# Stepwise mutation of a minibinder against a C-type lectin domain

The target is a C-type lectin domain-containing protein from Lates calcarifer.

Target sequence: MKAYQLCFHSSLSSADRFFTCPSGWTRYKNSCYLYVRSGRSWASAATYCSSLGASLASVRDVFDYSFLQDLTRASGSSVAWLGGFYFHGWRWVDQNSFGYTYWSSQNAVSVYQCLHLNTQAGWSNNNCNNAWTFICMRRTDTC

Starting binder sequence: SLREEIDRMIEEIRERIEKSPNYETNTDLQIMYVMLLTRARQAEDEEKLEEVYELAKEAFPELEEVEAQ

The two are predicted to dock like this:
């Protein structure tokens, strides 16, 4: 039996399963967040996050959005790609439902299909090919 | 299994991205590939996997059409 297939139940309580975030990542709620300073298209940014075992960040409530704004502002930027995109409706790239919204503006989705935060306002959609910095998120409570 | 089927669909999409001659289609393919990969990785149960499968069919209907022939 390969030990790595045992998902932490053999010797740990549920309280012992939370993780410290790796160096350079910021912990918020049950997730680790990484602000990536290099500018990339939305798809390239999403692929970069996926290579780290993460995804472009999603937003579930006003507190998530405020945290992401603060992280972006602290890094010296006014915008950052998030994991929102339009395909037969707005979606997050991860499993979160696109329920909470905080739009400052909505542009034509036939051209502007990717969602970015604004540090001074609600989010907007823009051209997915813009080379912008972005935020990766990795949940720490999944097995 | 459903997970194996989804993994096969995702791999086929990745191969098409690598071979795509159309930059507009390539961008859309890349976005959908990353979304499907991410959601498949995060799916915790069969219901979530079925959602990923249906989304893959909606996003890439040609995968279903090819197999149906």
């Amino acid at each position: 039996m390969k030990a790595y297939q045992l998902c932490f139940h053999s010797s740990l309580s549920s309280a012992d399963r939370f993780f410290t975030c790796p160096s350079g990542w910021t912990r918020y709620k049950n997730s680790c967040y990484l602000y990536v300073r290099s500018g990339r298209s939305w798809a390239s940014a999403a692929t970069y996050c996926s290579s780290l075992g993460a995804s472009l960040a999603s937003v579930r409530d006003v507190f998530d959005y405020s945290f992401l704004q603060d992280l972006t502002r602290a890094s010296g930027s006014s915008v950052a790609w998030l994991g929102g995109f339009y395909f037969h409706g707005w979606r997050w790239v991860d499993q979160n439902s696109f329920g909470y919204t905080y739009w400052s503006s909505q542009n034509a989705v036939s051209v502007y299909q990717c969602l970015h935060l604004n540090t001074q306002a609600g989010w907007s959609n823009n051209n997915c090919n813009n080379a912008w910095t972005f935020i990766c998120m990795r949940r720490t409570d999944t097995c | 299994s459903l997970r194996e089927e989804i993994d096969r669909m995702i791999e086929e999409i990745r191969e098409r991205i690598e071979k795509s001659p159309n930059y507009e289609t390539n961008t859309d393919l890349q976005i959908m590939y990353v979304m499907l990969l991410t959601r498949a990785r995060q799916a915790e149960d069969e219901e979530k996997l079925e959602e990923v499968y249906e989304l893959a069919k909606e996003a890439f209907p040609e995968l279903e059409e090819v197999e149906a022939q």

All structures and binding outcomes described here are predicted by computation, and none is measured.

## Step 1: Q42R

Binder Gln42, in helix 2, rests against target Asp94 and hydrogen-bonds to the backbone of target Gln95. With Q42R, the design comes out behind in the prediction, so the starting sequence remains the current lead. The variant has no reliable binding pose from which to infer a cause.

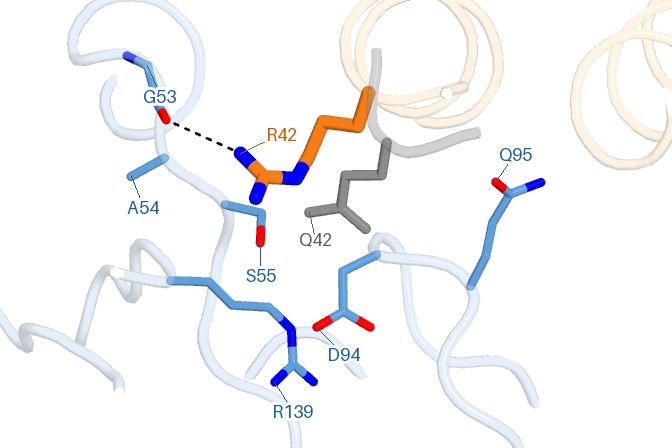
Q42R, with the old side chain in gray, the new one in orange, and target residues including Asp94 and Gln95 in blue. Here and below, any dashes link polar atoms that lie close in one sampled model; the discussion ignores those that don't recur across predictions.

## Step 2: D28K and E58P

D28K reverses the charge of a helix 2 residue that grazes target Gln113, while E58P replaces a helix 3 glutamate that contacts target Phe87 and hydrogen-bonds to His88. The pair greatly outperforms the starting design in silico and is carried forward.

Neither new residue keeps steady contact with the target. Elsewhere, binder Gln30 gains a hydrogen bond to target Asn129, binder Ile31 trades target Trp42 for Gln113, and binder Val34 picks up Trp42. Binder Arg39 loses its hydrogen bonds to the target backbone at Trp92 and Asp94. Helix 2 may be seated more favorably, but neither mutation can be credited alone.

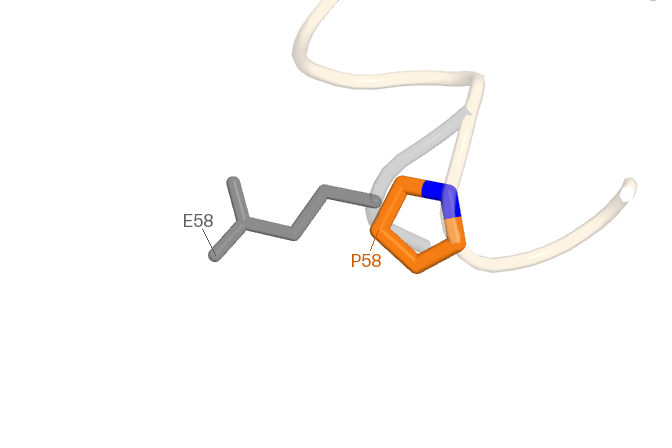
E58P, with the old binder overlaid on the new pose and no target residue near enough to show.

## Step 3: N22D and T27P

N22D alters a loop residue without lasting target contact, and T27P replaces a helix 2 threonine lying against target Cys128. The result is a much poorer predicted binder than the current lead.

Binder Pro27 touches target Gln113 and Cys128, and binder Ile31 reaches target Cys114. However, hydrogen bonds disappear from binder Gln30 to target Asn129 and from binder Arg41 to the target Ala54 backbone. Proline may distort the helix, although this step does not separate the mutations.

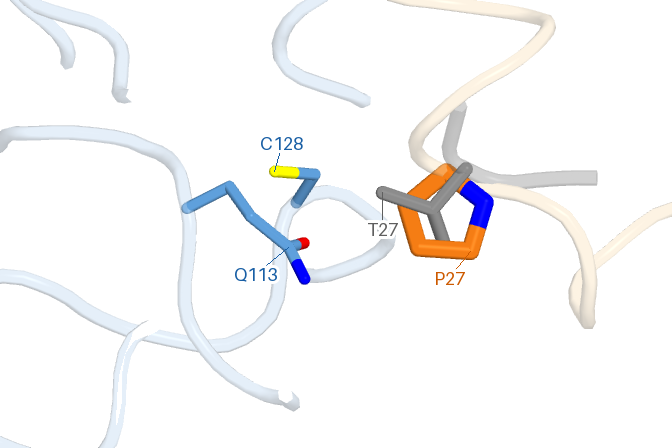
T27P beside target Gln113 and Cys128.

## Step 4: T38I and R41M

In binder helix 2, Thr38 sits against target Val93, and Arg41 hydrogen-bonds to target Ser50, Ser55 and the Ala54 backbone. Combining T38I with R41M is predicted to be severely damaging, and no dependable pose emerges. Methionine cannot donate arginine's hydrogen bonds, and isoleucine adds bulk while removing a hydroxyl, so either could contribute.

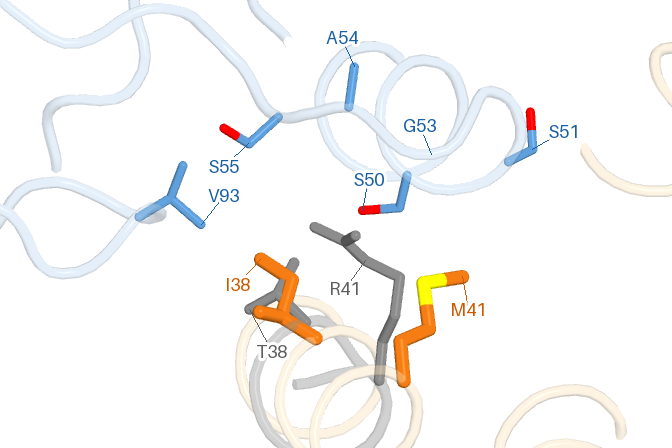
R41M and T38I with target Ser50, Ala54, Ser55 and Val93.

## Step 5: R39Y

R39Y replaces a helix 2 arginine that leans on target Gln95 and lies near the like charge of target Arg91. The variant underperforms in silico by a wide margin.

The tyrosine still meets Gln95, but the binder moves. Its Thr27, Arg41 and Leu63 gain packing against target Gln113, Ser50 and Thr47, respectively, while hydrogen bonds to target Asn129 and the Ala54 backbone are lost. Accommodating a rigid ring may cost more than relieving the charge repulsion gains.

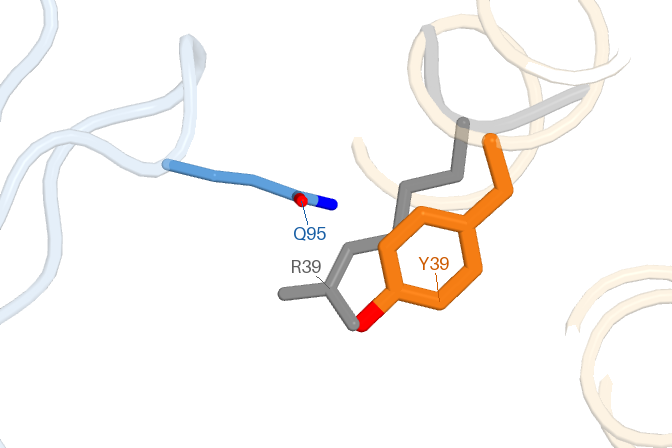
R39Y next to target Gln95.

## Step 6: N22D and R41K

N22D, at a loop position with no stable target contact, is now paired with R41K, at the arginine that bonds to target Ser50, Ser55 and the Ala54 backbone. This design comes out far behind in the prediction.

Binder Asp22 remains unengaged, and Lys41 only brushes target Ser50 and Gly53. Lysine keeps the charge but lacks arginine's branched array of hydrogen-bond donors, which may matter at this polar patch. A cost from N22D cannot be excluded.

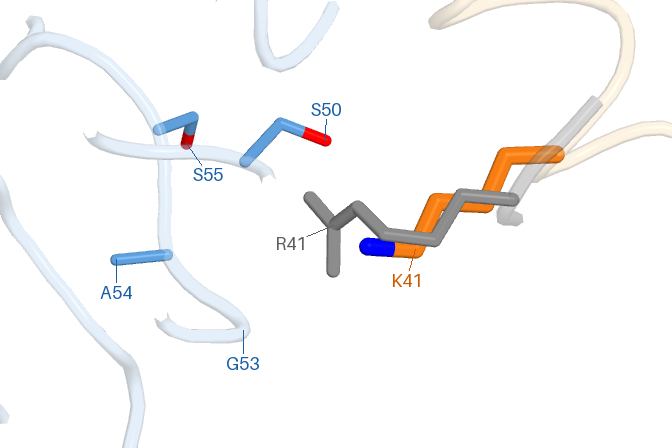
R41K with target Ser50, Gly53, Ala54 and Ser55.

## Step 7: M35Y

Binder Met35, in helix 2, nestles against target Phe85 and Phe87. M35Y yields a far poorer predicted binder. The tyrosine retains these neighbors and even adds a hydrogen bond to target Arg91, so the contacts do not explain the decline. A flexible methionine may simply fit the aromatic surface better than a ring does.

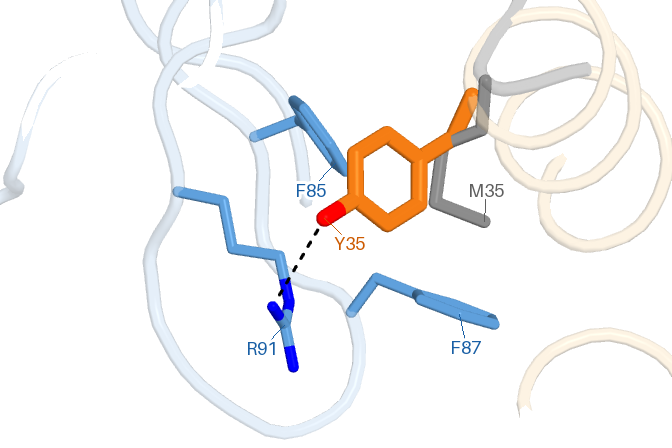
M35Y among target Phe85, Phe87 and Arg91.

## Step 8: Q30E and R39K

Binder Gln30, in helix 2, contacts target Ala43 and hydrogen-bonds to Asn129, while binder Arg39 lies along target Gln95. Together, Q30E and R39K are predicted to be highly damaging.

The variant cannot be placed on the target with confidence. Glutamate exchanges an amide donor for a negative charge, and lysine lacks arginine's flat guanidinium group. Either difference might be responsible.

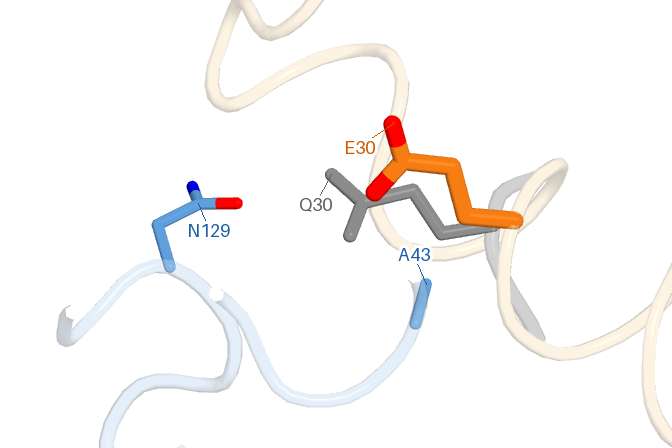
Q30E with target Ala43 and Asn129.

## Step 9: E62Y

E62Y puts an aromatic ring in helix 4, replacing a glutamate that has no persistent target contact. The variant falls well behind the current lead in the prediction, and its pose is uncertain. No direct contact of the original residue accounts for so large a loss.

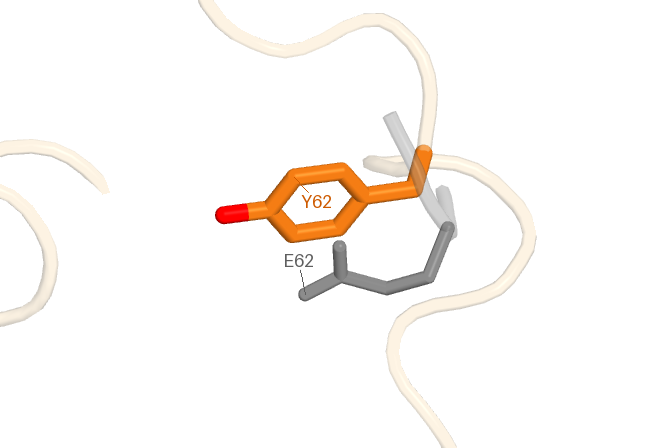
E62Y, with no target residue within drawing distance.

## Step 10: L55I

Binder Leu55 reaches from helix 3 to target Phe87. Exchanging it for its isomer, L55I, gives a design that underperforms heavily in silico and lacks a trustworthy pose. Isoleucine branches closer to the backbone and favors helices less, suggesting that shape matters here as well as hydrophobicity.

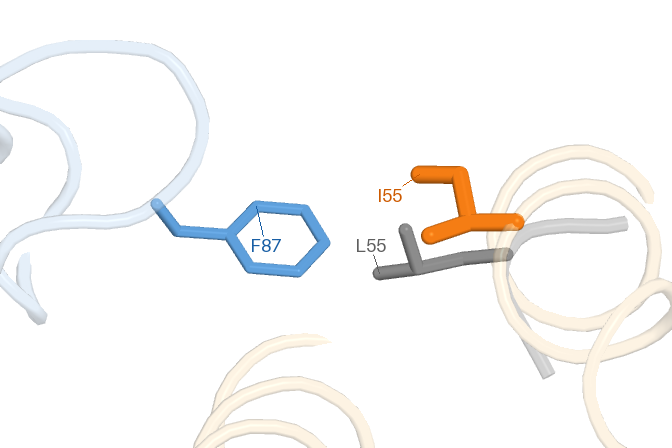
L55I near target Phe87, with the variant overlaid on the earlier design's pose.

## Step 11: R41Y and Q42N

R41Y replaces the arginine bonded to target Ser50, Ser55 and the Ala54 backbone, and Q42N shortens the glutamine bonded to target Gln95. The prediction puts this pair far behind, without a well-defined complex. Neither replacement is likely to reproduce the original hydrogen-bond geometry, but their separate effects are unknown.

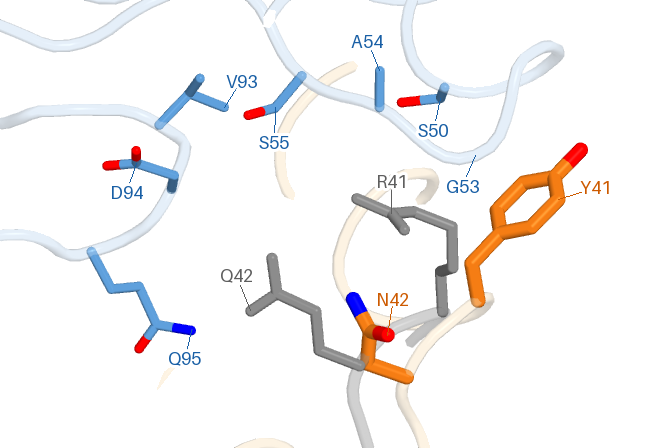
R41Y and Q42N with target residues including Ser50, Ser55, Asp94 and Gln95.

## Step 12: M35F

M35F places phenylalanine where the binder's methionine meets target Phe85 and Phe87. The mutation is predicted to be very damaging, and the binding pose is unresolved. Because tyrosine also fares badly here, the likelier problem is the bulky, rigid ring they share rather than tyrosine's hydroxyl.

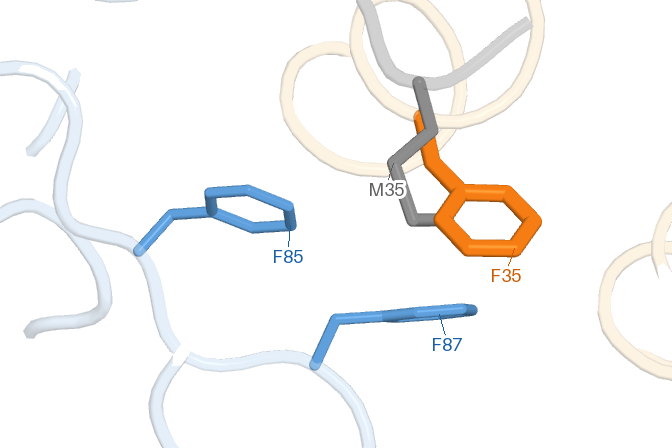
M35F facing target Phe85 and Phe87.

## Step 13: Q42R

Q42R is applied again, now to the design carrying D28K and E58P, in which binder Gln42 hydrogen-bonds to target Gln95. The variant comes out ahead in the prediction and becomes the current lead.

Binder Arg42 lies against target Asp94 and hydrogen-bonds to its backbone, while binder Arg41 gains packing against target Ser50. A positive side chain plausibly suits this acidic loop position. Since the same mutation loses ground in step 1, its benefit probably depends on how the intervening mutations seat helix 2.

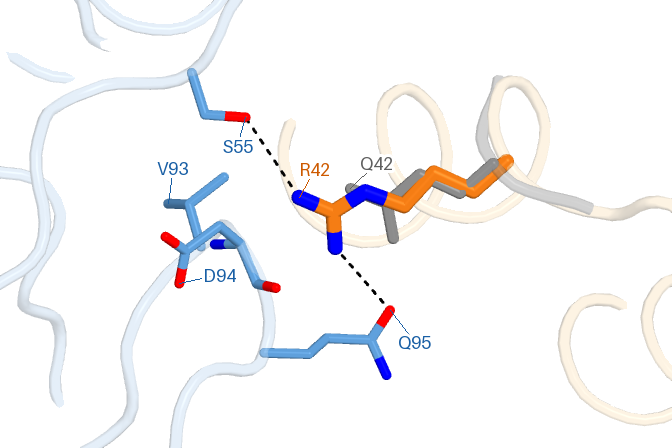
Q42R with target Ser55, Val93, Asp94 and Gln95.

## Step 14: Y23M

At the start of helix 2, binder Tyr23 lies against target Val111 and Asn127, hydrogen-bonding to the latter and to the backbone of the former. Y23M makes the design a much poorer predicted binder.

The methionine merely skims target Asn129. Packing is also lost between binder Ile31 and target Phe87, and between binder Arg41 and target Ser50. Tyrosine's combination of ring and hydroxyl appears to anchor this end of the helix to the target's loops.

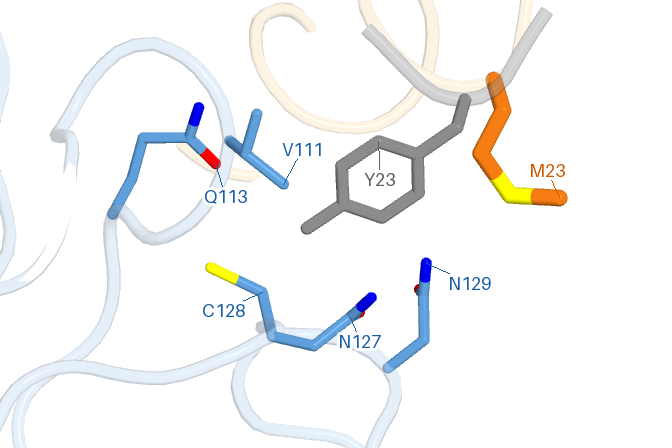
Y23M with target residues including Val111, Asn127 and Asn129.

## Step 15: T27P

T27P, this time alone, replaces the threonine resting on target Cys128. In silico, the variant greatly underperforms the current lead and has no credible pose. Proline lacks the backbone amide hydrogen and may disturb helix 2, which would also fit the result of step 3.

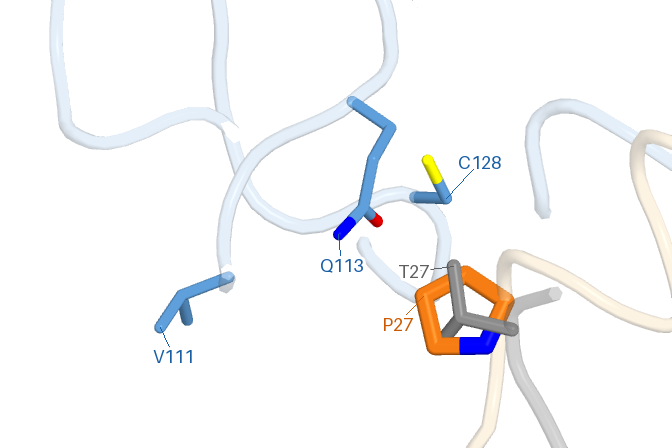
T27P with target Val111, Gln113 and Cys128.

## Step 16: E62Y

E62Y is repeated with Q42R in place, where binder Glu62 still has no steady partner on the target. It is again predicted to be strongly damaging, with no reliable placement of the binder. The contacts offer no explanation, though an effect on the binder's own fold or surface charge is possible.

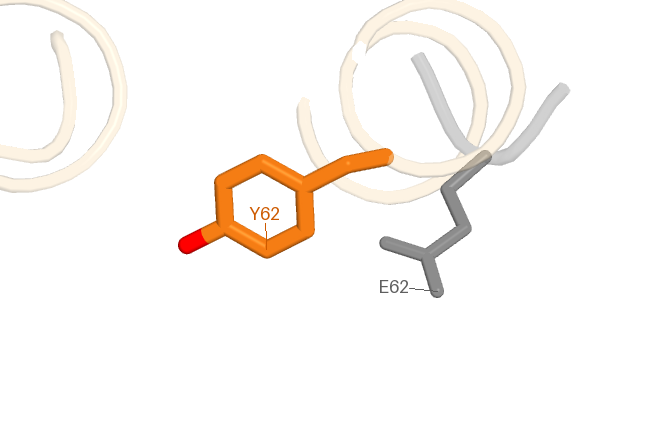
E62Y overlaid on the earlier design's pose, with no target residue close enough to appear.

## Step 17: L37Y

L37Y enlarges a helix 2 residue that makes only glancing contact with target Thr47. The design finishes a long way behind in the prediction.

The tyrosine presses against target Thr47 and Ser50, and the pose changes, bringing binder Phe60 and Glu62 to target Ala43 and Ser44, respectively. Binder Tyr23 loses its packing against target Val111 and Asn127, and binder Gln30 its bond to target Asn129. The larger ring may lever the helix away from these anchors.

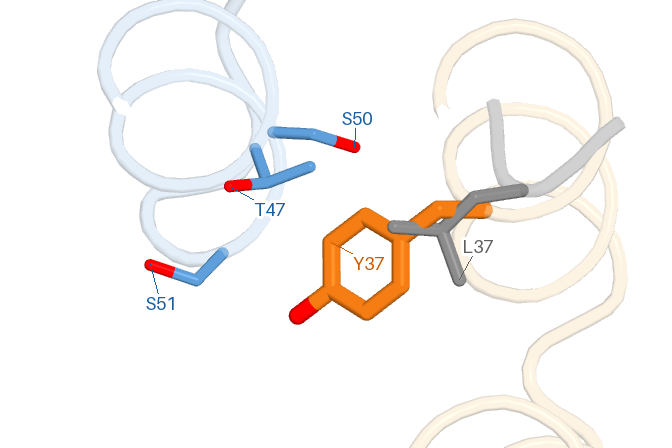
L37Y beside target Thr47, Ser50 and Ser51.

## Step 18: R39M

R39M substitutes a flexible, neutral side chain for the arginine that touches target Gln95 near target Arg91. This variant is a far poorer predicted binder.

The methionine hardly reaches Gln95, and the binder repositions. Its Arg42 and Val66 meet target Gln95 and Tyr48, respectively, but its Tyr23 loses contact with target Val111 and the hydrogen bond to Asn127. As in step 5, arginine seems to help hold the binder's orientation despite the nearby positive charge.

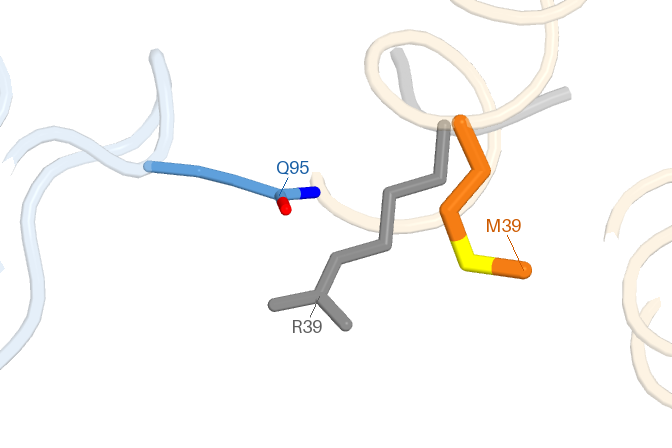
R39M next to target Gln95.

## Step 19: A59L

A59L adds hydrophobic bulk in helix 3, at an alanine without sustained target contact. The mutation is predicted to be advantageous and is kept.

The leucine does not engage the target either, but binder Arg39 is no longer close to target Arg91. Altered packing within the binder might ease that repulsion, although the contacts do not establish a mechanism.

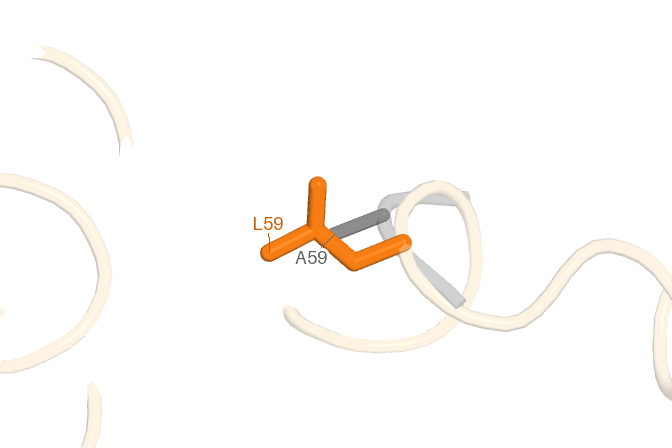
A59L, with no target residue near enough to be drawn.

## The final design and what the target favors

The best design overall carries D28K, Q42R, E58P and A59L. It is a far better predicted binder than the starting sequence, and its interface is modelled with confidence.

Final binder sequence: SLREEIDRMIEEIRERIEKSPNYETNTKLQIMYVMLLTRARRAEDEEKLEEVYELAKPLFPELEEVEAQ

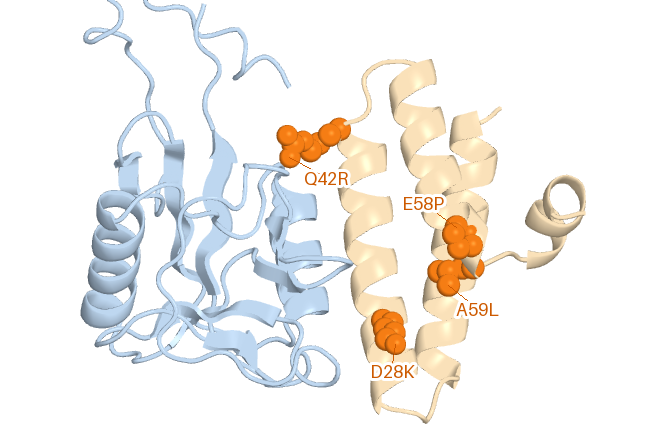
The whole final complex, with the target in pale blue, the binder in pale orange, and side chains that differ from the start as orange spheres.

The predictions favor an interface carried by helix 2, with a largely hydrophobic center. Binder Ile31, Met32 and Met35, joined by Leu55 from helix 3, cover the target's Phe85 and Phe87 patch. Binder Val34 meets target Trp42, Ala43, Ala46 and Val93, flanked by binder Leu37 on target Thr47 and binder Thr38 on target Val93. Among the residues tried, flexible methionine is preferred at position 35 and leucine at 37 and 55.

On either side of this center, the predictions favor hydrogen-bonding side chains. At one end, binder Tyr23 engages target Val111 and Asn127, and binder Gln30 bonds to target Asn129. At the other, binder Arg41 bonds to target Ser50 and binder Arg42 to the target Asp94 backbone, with binder Arg39 resting on target Gln95. Arginine at 42 helps only once D28K and E58P are present, and these, like A59L, leave side chains with no steady target contact.

The predictions argue against aromatic rings at binder positions 35, 37, 39 and 62, methionine at 23 or 39, proline at 27 and isoleucine at 55. Replacing binder Arg41 or Gln30 is also disfavored, though that evidence comes only from paired mutations. New packing contacts do not appear to compensate for losing the polar anchors at the ends of helix 2.